Side-chain changes in an antibody against a putative Se/S carrier protein-like domain-containing protein

The target is a putative Se/S carrier protein-like domain-containing protein, or possibly one domain of it: MKTYYVLFPNHMNAIRLKEILTRRNYRVTIVPTPRELSASCGISLLICEEDIDDIKAIIEKKRVETLGIASIEKATCPMKD

The starting antibody Fv, with its heavy chain (HC) and light chain (LC) each numbered sequentially: VH: QVQLVQSGAEVKKPGSSVKVSCKASGGKVREFEISWVRQAPGQGLEWMGWIIPIRGTTNYAQKFQGRVIITADESSNTAYMELNSLKSEDTAVYYCAKNLADIIWDLSNPIPLILHIWGQGTMVTVSS VL: DIVLTQTPLSLPVSLGDQASISCRSSQSLLDSNGNTQLHWYLQKPGQSPKLLIYKVSNRASGVPDRFSGSGSGTDFTLKISRVEAEDLGVYFCSQSLNSDSLTFGAGTKLELK

A model of the two together, with the target as the first chain:
């Protein structure tokens, strides 16, 4: 299963995007940047694959500074109800 | 699960060219960073170059500049390596390999070059 | 160009031995993001190389914990706590400090005495 991350140059942009996406009811989680990825910021946003196109549009419209979106192979994220 | 399956062995004459294919399954080649690595008989590993299709960029090792062309075709989900002006020293097994991380949207992030998934290799023999 | 020097070139062992393989770089492999871009691959006889360890000490998925990597700057070590038959083959270190290129060490052949 692939997991998807938005990468950032600093934590301020990560927090800003998290707040924007949370208000719009997207499932996003602040996580430590995975070891498989290289970034200047130690935190990233874990996002859902189905939301990628929407999140890209929001990043551009709100002019949030990011380093891009990457994915790695990971175990499925557990779902709780 | 991502897999890379390469084309079959080739026997070539000096001065000719070879084009090796690397077909991906379990993922989209456009999101991959694909490297080509060769290994002459009884020798070590030699990196030749990479392609990042989503960026539209390639980079070649200095030794192969001007002789190697690496491409990717999204519609067939296949990467290719073409080596021109073949010499006997080019006799080797040629591997394609996918980087550990995939690139979904690349604005300005250098991703570490760490070769995770490898093709089975393609033997190219250059003899006169 | 960054040169990686592996020692020894051949390492004869008995099954159950500890094994230690050295890789030295001609320059520091610490990148501007604080990552040390030194990796290890194993090529078993007749097979493609496989990723063992990335960024000095991180085991790739499915790699047994008897494999460990350590080091910093220019000096790096791969250790196998108890060699098994499936561990035989050639071990390569690799660097990717500049994400534009990649180089390999010459390899260390782990073989039975």
């Amino acid at each position: 299963m692939k997991t998807y991350y938005v990468l950032f140059p600093n934590h301020m942009n990560a927090i800003r995007l998290k707040e924007i996406l949370t208000r719009r009811n997207y499932r996003v989680t602040i996580v430590p940047t995975p070891r498989e990825l290289s970034a200047s910021c130690g935190i990233s946003l874990l996002i859902c694959e189905e939301d990628i196109d929407d999140i890209k549009a929001i990043i551009e419209k709100k002019r949030v500074e990011t380093l891009g979106i990457a994915s790695i192979e990971k175990a499925t994220c557990p779902m709780k109800d | 699960q991502v897999q890379l399956v390469q084309s079959g062995a080739e026997v070539k004459k000096p001065g000719s060219s070879v084009k090796v294919s690397c077909k991906a399954s379990g993922g989209k080649v456009r999101e991959f960073e694909i490297s080509w690595v060769r290994q002459a008989p009884g020798q070590g590993l030699e990196w030749m170059g990479w392609i990042i299709p989503i960026r539209g960029t390639t980079n070649y090792a200095q030794k192969f500049q001007g002789r190697v062309i690496i491409t990717a075709d999204e519609s067939s989900n296949t990467a290719y390596m073409e080596l021109n002006s073949l010499k006997s020293e080019d006799t080797a097994v040629y591997y394609c390999a996918k980087n550990l991380a995939d690139i979904i949207w690349d604005l300005s992030n250098p991703i570490p070059l760490i070769l995770h998934i490898w093709g089975q290799g393609t033997m190219v023999t250059v003899s006169s | 160009d960054i040169v990686l020097t592996q020692t020894p070139l051949s390492l004869p062992v008995s099954l159950g031995d500890q094994a230690s393989i050295s890789c030295r770089s001609s320059q520091s492999l610490l990148d501007s993001n604080g990552n040390t871009q030194l990796h290890w691959y194993l090529q078993k006889p007749g097979q493609s190389p496989k990723l063992l360890i990335y960024k000095v000490s991180n085991r790739a998925s499915g790699v047994p914990d008897r494999f460990s990597g350590s080091g910093s700057g220019t000096d790096f070590t791969l250790k196998i706590s108890r060699v098994e038959a499936e561990d035989l083959g050639v071990y390569f270190c690799s660097q990717s400090l500049n994400s534009d290129s990649l180089t390999f060490g010459a390899g260390t052949k782990l073989e039975l005495k």

Every structure and every effect on binding described here is a computer prediction, not a measurement.

The first candidate combines HC F32->L, HC L100->F, LC D31->G and LC Y54->G. The modelled interface deteriorates relative to the starting design, which remains the reference, meaning the best design so far and the one each candidate is built on. HC F100 keeps the leucine's contact with target E36 and also reaches target I72. However, LC G54 loses the tyrosine's packing against target R35 and E36, and the faint contacts of HC 32 and LC 31 disappear. The antibody shifts, and the salt bridge from HC E31 to target K2 breaks. Removing the tyrosine ring is a plausible cause, though the four changes cannot be separated.

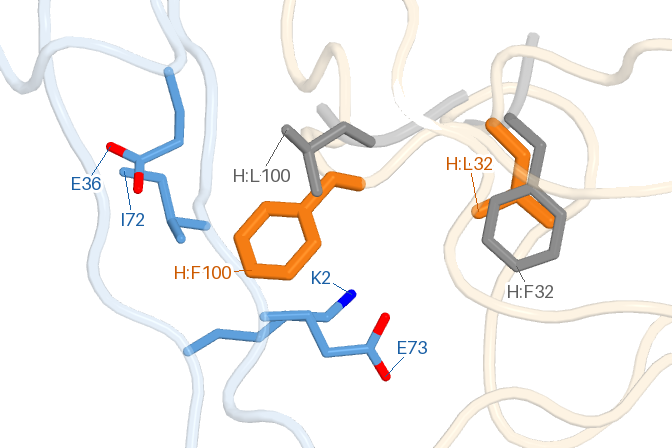
HC L100->F and HC F32->L with target K2, E36, I72 and E73, showing old side chains in gray, new ones in orange and target residues in blue. Only one of the repeated predictions is pictured each time, with dashes for its possible hydrogen bonds; the text goes by what most predictions agree on, which may be fewer bonds.

With HC I104->L alone, the modelled interface deteriorates. This isoleucine lies in CDR-H3, the third heavy-chain binding loop, and nestles among target Y4, I52, I69, A70 and S71. Leucine keeps the backbone hydrogen bond to target I69 but no longer packs against I52. The HC E31 salt bridge and a hydrogen bond from LC N35 to target S38 also go. Since the two side chains are equal in size, the site appears sensitive to where they branch.

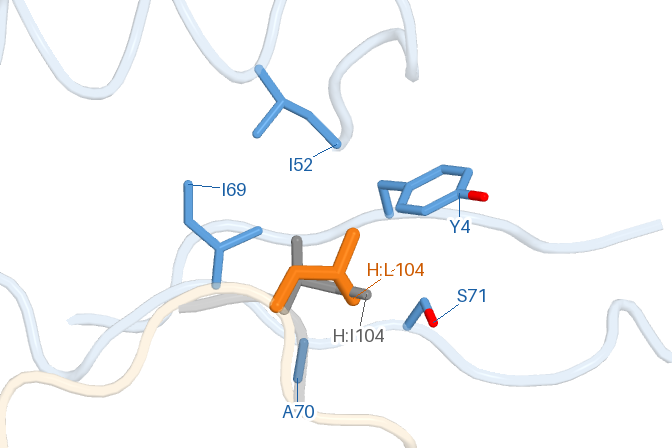
HC I104->L among target Y4, I52, I69, A70 and S71.

Pairing HC W105->F with HC L107->N makes the modelled interface deteriorate sharply. The tryptophan spans target I69 and the helix residues K56, I59 and E60, whereas the smaller phenylalanine covers only K56 and I69. HC N107 gains a hydrogen bond to the backbone of target T66 and rests against L67, but HC S108 loses its backbone bond to target L67. Poorer coverage of the helix may account for part of the result.

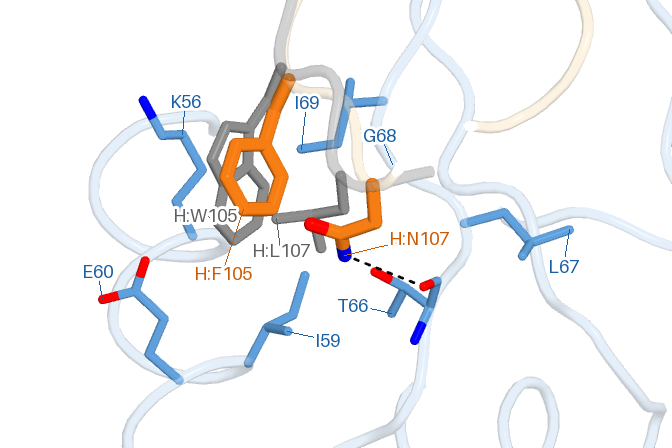
HC W105->F and HC L107->N with target K56, I59, E60 and T66 to I69.

The next candidate carries HC S108->N, and the modelled interface improves greatly. Position 108 itself gives up its backbone hydrogen bond to target L67 and now only grazes that residue. The gains come from its CDR-H3 neighbours: HC L107 packs against target L67 and bonds to it backbone to backbone, while HC N109 hydrogen-bonds to the backbone of target I69. Asparagine seems to act by letting the loop settle differently along the target strand. This candidate becomes the reference.

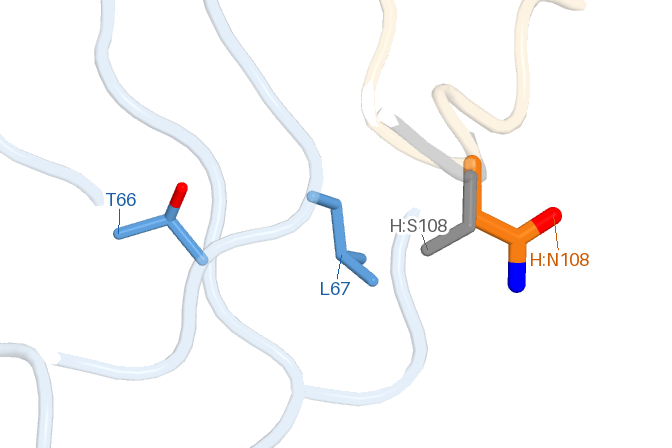
HC S108->N beside target T66 and L67.

When HC N109->I and HC H116->N are added, the modelled interface improves. Isoleucine sacrifices the hydrogen bond to target I69 but keeps the backbone bond to L67, and it lies against target L7, L67, G68 and I69. That largely nonpolar patch should suit it, although HC P110 and P112 lose some packing. HC 116 has no lasting target contact before or after, so position 109 is the likelier contributor. Both changes enter the reference.

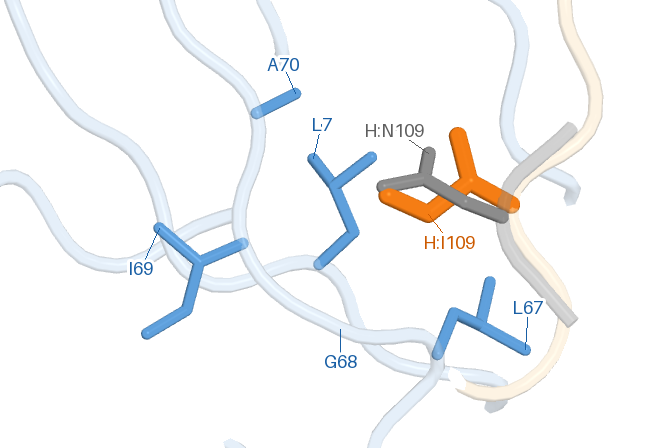
HC N109->I with target L7, L67, G68, I69 and A70.

HC I103->T, HC D106->N, HC L107->W and LC Y54->A come together in one candidate, whose modelled interface deteriorates severely. In the reference, HC L107 lies along target L67 and G68, LC Y54 covers target R35 and E36, and the other two residues make only marginal contact. The altered antibody cannot be placed reliably on the target, so there are no new contacts to explain the result.

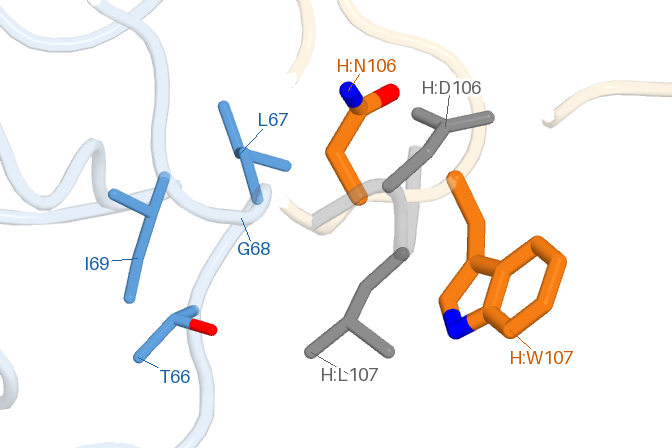
HC L107->W and HC D106->N with target T66 to I69.

LC A60->E leaves the modelled interface essentially unchanged. Neither side chain at this CDR-L2 position makes steady contact with the target. A hydrogen bond appears between LC Q37 and target S38 without evident benefit, and the change is not kept.

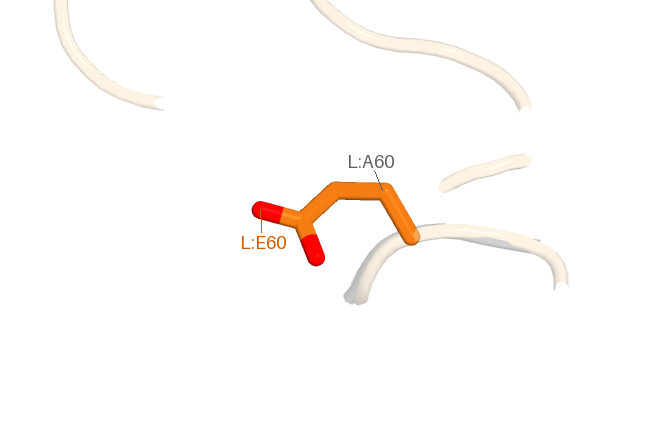
LC A60->E, with no target residue near enough to be drawn.

After HC A101->E, the modelled interface deteriorates markedly. The alanine only brushes the target, while glutamate packs against target L37, S38 and A70 and hydrogen-bonds to S38. Further along the loop, however, HC L107 moves from target L67 onto L7, I69 and A70. Both HC L107 and HC N108 lose the backbone bonds to target L67 that they make in the current reference. The local gains apparently come at the expense of the loop's alignment with the strand.

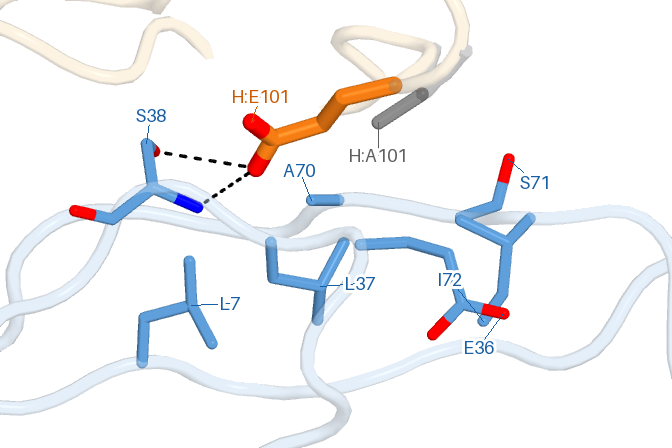
HC A101->E with target L7, E36 to S38 and A70 to I72.

HC I109->G causes the modelled interface to deteriorate steeply. Glycine has no side chain to lay against target L7, L67, G68 and I69, and the backbone bond to L67 vanishes too. HC L107 also loses its packing and hydrogen bond with target L67. This single change suggests that the isoleucine both covers the nonpolar patch and steadies the surrounding loop.

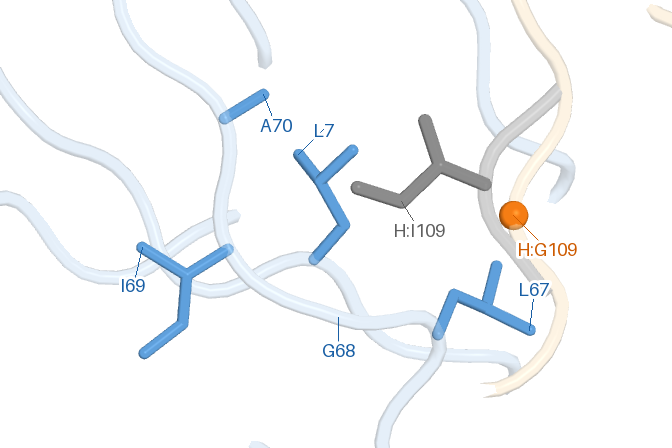
HC I109->G with target L7 and L67 to A70.

In CDR-H1, the change HC E31->W makes the modelled interface deteriorate. Glutamate forms a salt bridge with target K2, whereas the uncharged tryptophan hardly meets that lysine. Losing the charge pair with no real packing in return is the simplest explanation.

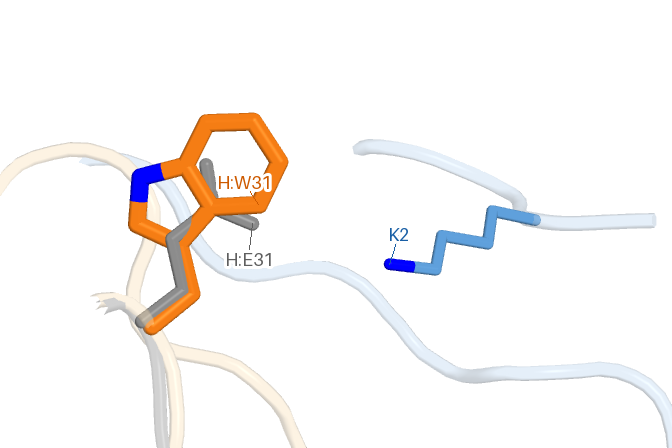
HC E31->W near target K2.

Another candidate combines HC I103->T, HC I109->S, HC P110->N and LC S61->V. Its modelled interface deteriorates substantially. HC S109 retains the backbone bond and packing with target L67 but loses target L7, G68 and I69. HC N110 only skims target S38, against which the proline rests. HC 103 remains marginal and LC 61 stays off the target. The result fits a need for nonpolar bulk at HC 109, although removing a rigid proline may also loosen the loop.

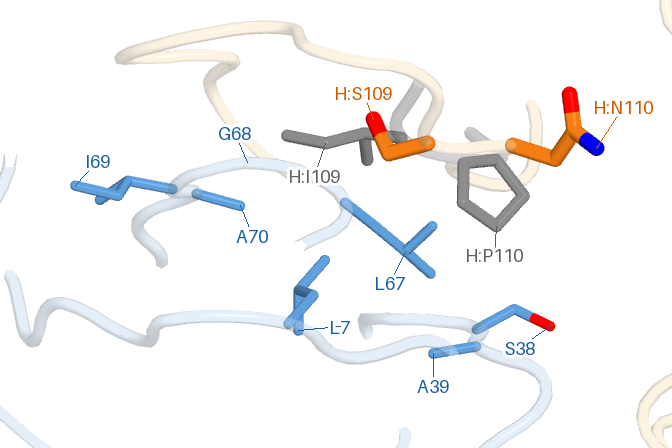
HC I109->S and HC P110->N with target L7, S38, A39 and L67 to A70.

With HC I103->L, HC I104->W, LC D31->E and LC N58->L, the modelled interface deteriorates greatly. Tryptophan still meets target Y4, I52 and I69 and adds a hydrogen bond to S71, but it loses the packing against A70 and S71. The other changed residues keep similar contacts. Elsewhere, HC I109 loses its backbone bond to target L67, HC L107 leaves target G68, and LC N33 leaves target A39. The large ring may displace the loop, though it is not tested alone.

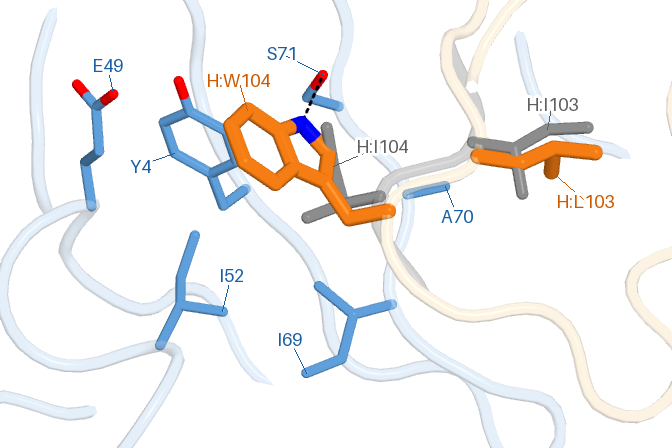
HC I104->W and HC I103->L with target Y4, E49, I52 and I69 to S71.

With HC F32->L, HC A101->Y, HC P112->Y and HC L113->F, the modelled interface improves. HC Y101 turns the alanine's glancing contacts with target E36 and L37 into packing and, unlike glutamate at this position, leaves the loop's backbone bonds intact. HC Y112 rests on target S38 as the proline does, while HC 32 and 113 make no stable contact. The gain comes despite losing the HC E31 salt bridge, the HC L107 contact with target G68 and the LC N35 bond to target S38. HC Y101 offers the most visible explanation, but its effect is not isolated. All four changes pass into the reference.

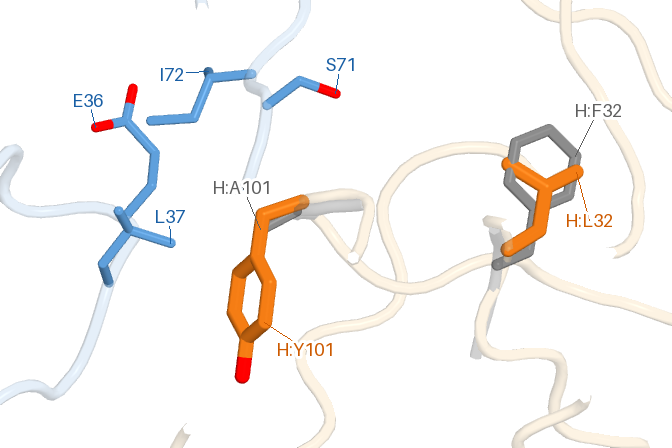
HC A101->Y and HC F32->L with target E36, L37, S71 and I72.

HC L100->E is then paired with HC L107->I, and the modelled interface deteriorates sharply. HC E100 still lies against target E36, but now brings negative charges close together. HC I107 loses the leucine's packing against target T66 and L67, along with the backbone bond to L67. Charge repulsion, a poorer fit on the strand, or both could be responsible.

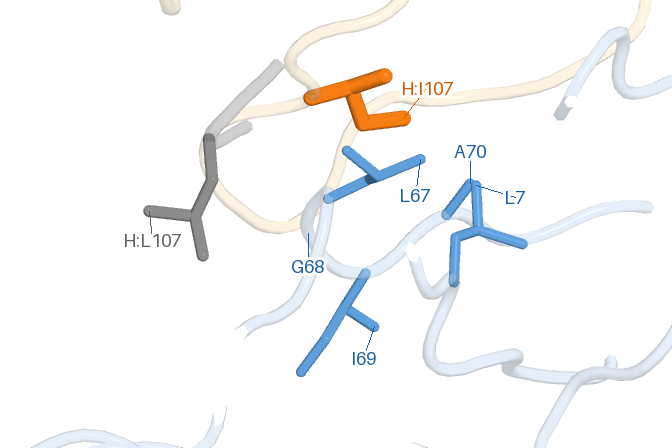
HC L107->I, with the old antibody laid onto the new pose, beside target L7 and L67 to A70.

For the candidate with HC D102->N, HC D106->Y, HC L107->H and HC N108->H, the modelled interface deteriorates severely. Neutral HC N102 keeps its backbone bond to target S71 and adds a further hydrogen bond there, but forfeits the salt bridge to target K2. Both histidines keep their backbone bonds to target L67, though HC H107 no longer packs against target T66. HC 106 remains peripheral. The lost charge pair is a reasonable suspect, especially as HC E31 no longer bridges to that lysine in the reference.

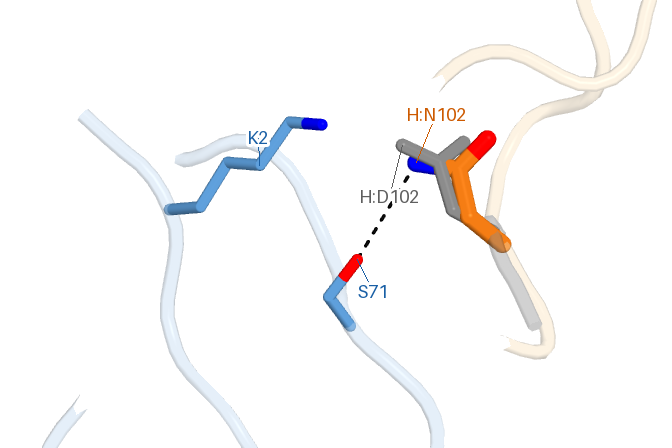
HC D102->N with target K2 and S71.

LC Y54->R together with LC S61->F makes the modelled interface deteriorate. Arginine at this framework position forms a salt bridge with target E36 but gives up the tyrosine's packing against target R35, and LC 61 still has no steady contact. HC Y101 also loses its packing with target E36, and LC K55 its bond to the backbone of target L37. The new charge pair seems not to repay the disturbance around this target loop.

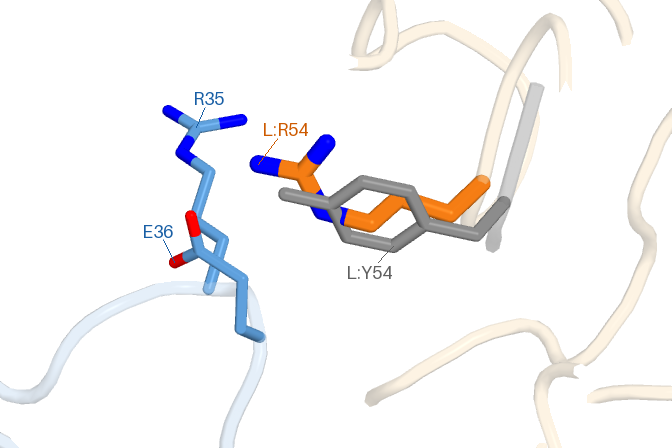
LC Y54->R beside target R35 and E36.

After LC N58->F, the modelled interface holds about level. The asparagine in CDR-L2 both hydrogen-bonds to target R35 and packs against it, while phenylalanine only packs. Either the bond contributes little or the ring makes up for it. The reference keeps asparagine.

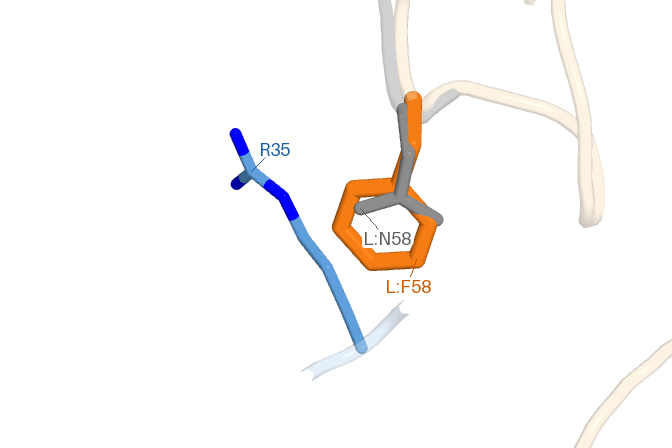
LC N58->F beside target R35.

With HC N108->V, the modelled interface deteriorates markedly. Valine preserves the backbone bond to target L67 and even adds packing there, so the contacts do not explain the result. One possibility is that asparagine allows a backbone shape less accessible to valine or the original serine.

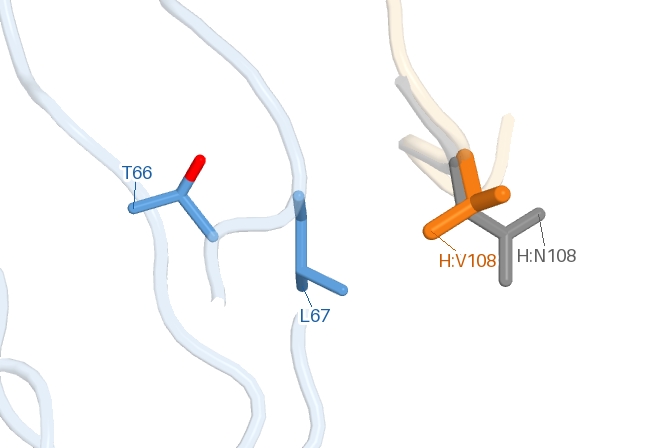
HC N108->V beside target T66 and L67.

The best design overall is the reference carrying HC F32->L, A101->Y, S108->N, N109->I, P112->Y, L113->F and H116->N, with the LC unchanged. Its modelled interface improves greatly on the starting design and is predicted with confidence.

Its sequence is: VH: QVQLVQSGAEVKKPGSSVKVSCKASGGKVRELEISWVRQAPGQGLEWMGWIIPIRGTTNYAQKFQGRVIITADESSNTAYMELNSLKSEDTAVYYCAKNLYDIIWDLNIPIYFILNIWGQGTMVTVSS VL: DIVLTQTPLSLPVSLGDQASISCRSSQSLLDSNGNTQLHWYLQKPGQSPKLLIYKVSNRASGVPDRFSGSGSGTDFTLKISRVEAEDLGVYFCSQSLNSDSLTFGAGTKLELK

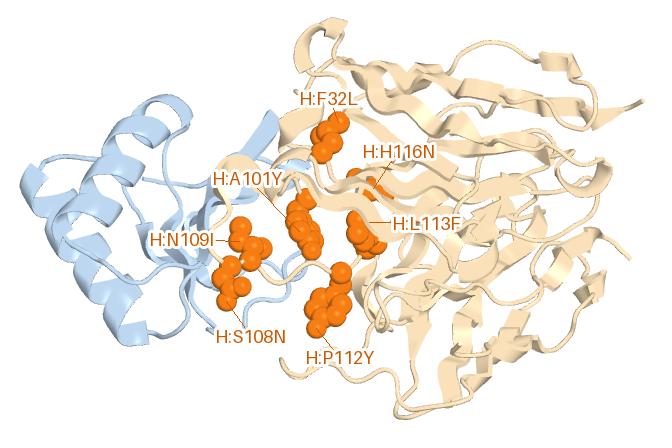
The whole final complex, with the target in pale blue, the antibody in pale orange and side chains that differ from the start as orange spheres.

Against this target, the predictions favor a CDR-H3 that pairs its backbone with the target strand: HC D102 with target S71, HC I104 and W105 with target I69, and HC 107 to 109 with target L67. Single changes support isoleucine at HC 104 to reach target I52, asparagine at HC 108, probably for loop shape, and isoleucine at HC 109 to cover the patch around target L7 and L67. Combined changes point less firmly to a negative charge at HC 102 facing target K2, tryptophan at HC 105 against the helix, and leucine at HC 107.

Around target R35 to S40, the favored design offers leucine at HC 100 and tyrosines at HC 101, HC 112 and LC 54, while LC N33 and K55 hydrogen-bond to the target backbone. LC 58 tolerates phenylalanine and LC 60 tolerates glutamate. The predictions argue against acidic residues at HC 100 or 101, small ones at HC 109, and removal of the LC Y54 ring, although only the changes at HC 101 and 109 are tested alone. Above all, they favor added packing that leaves the loop's backbone pairing in place.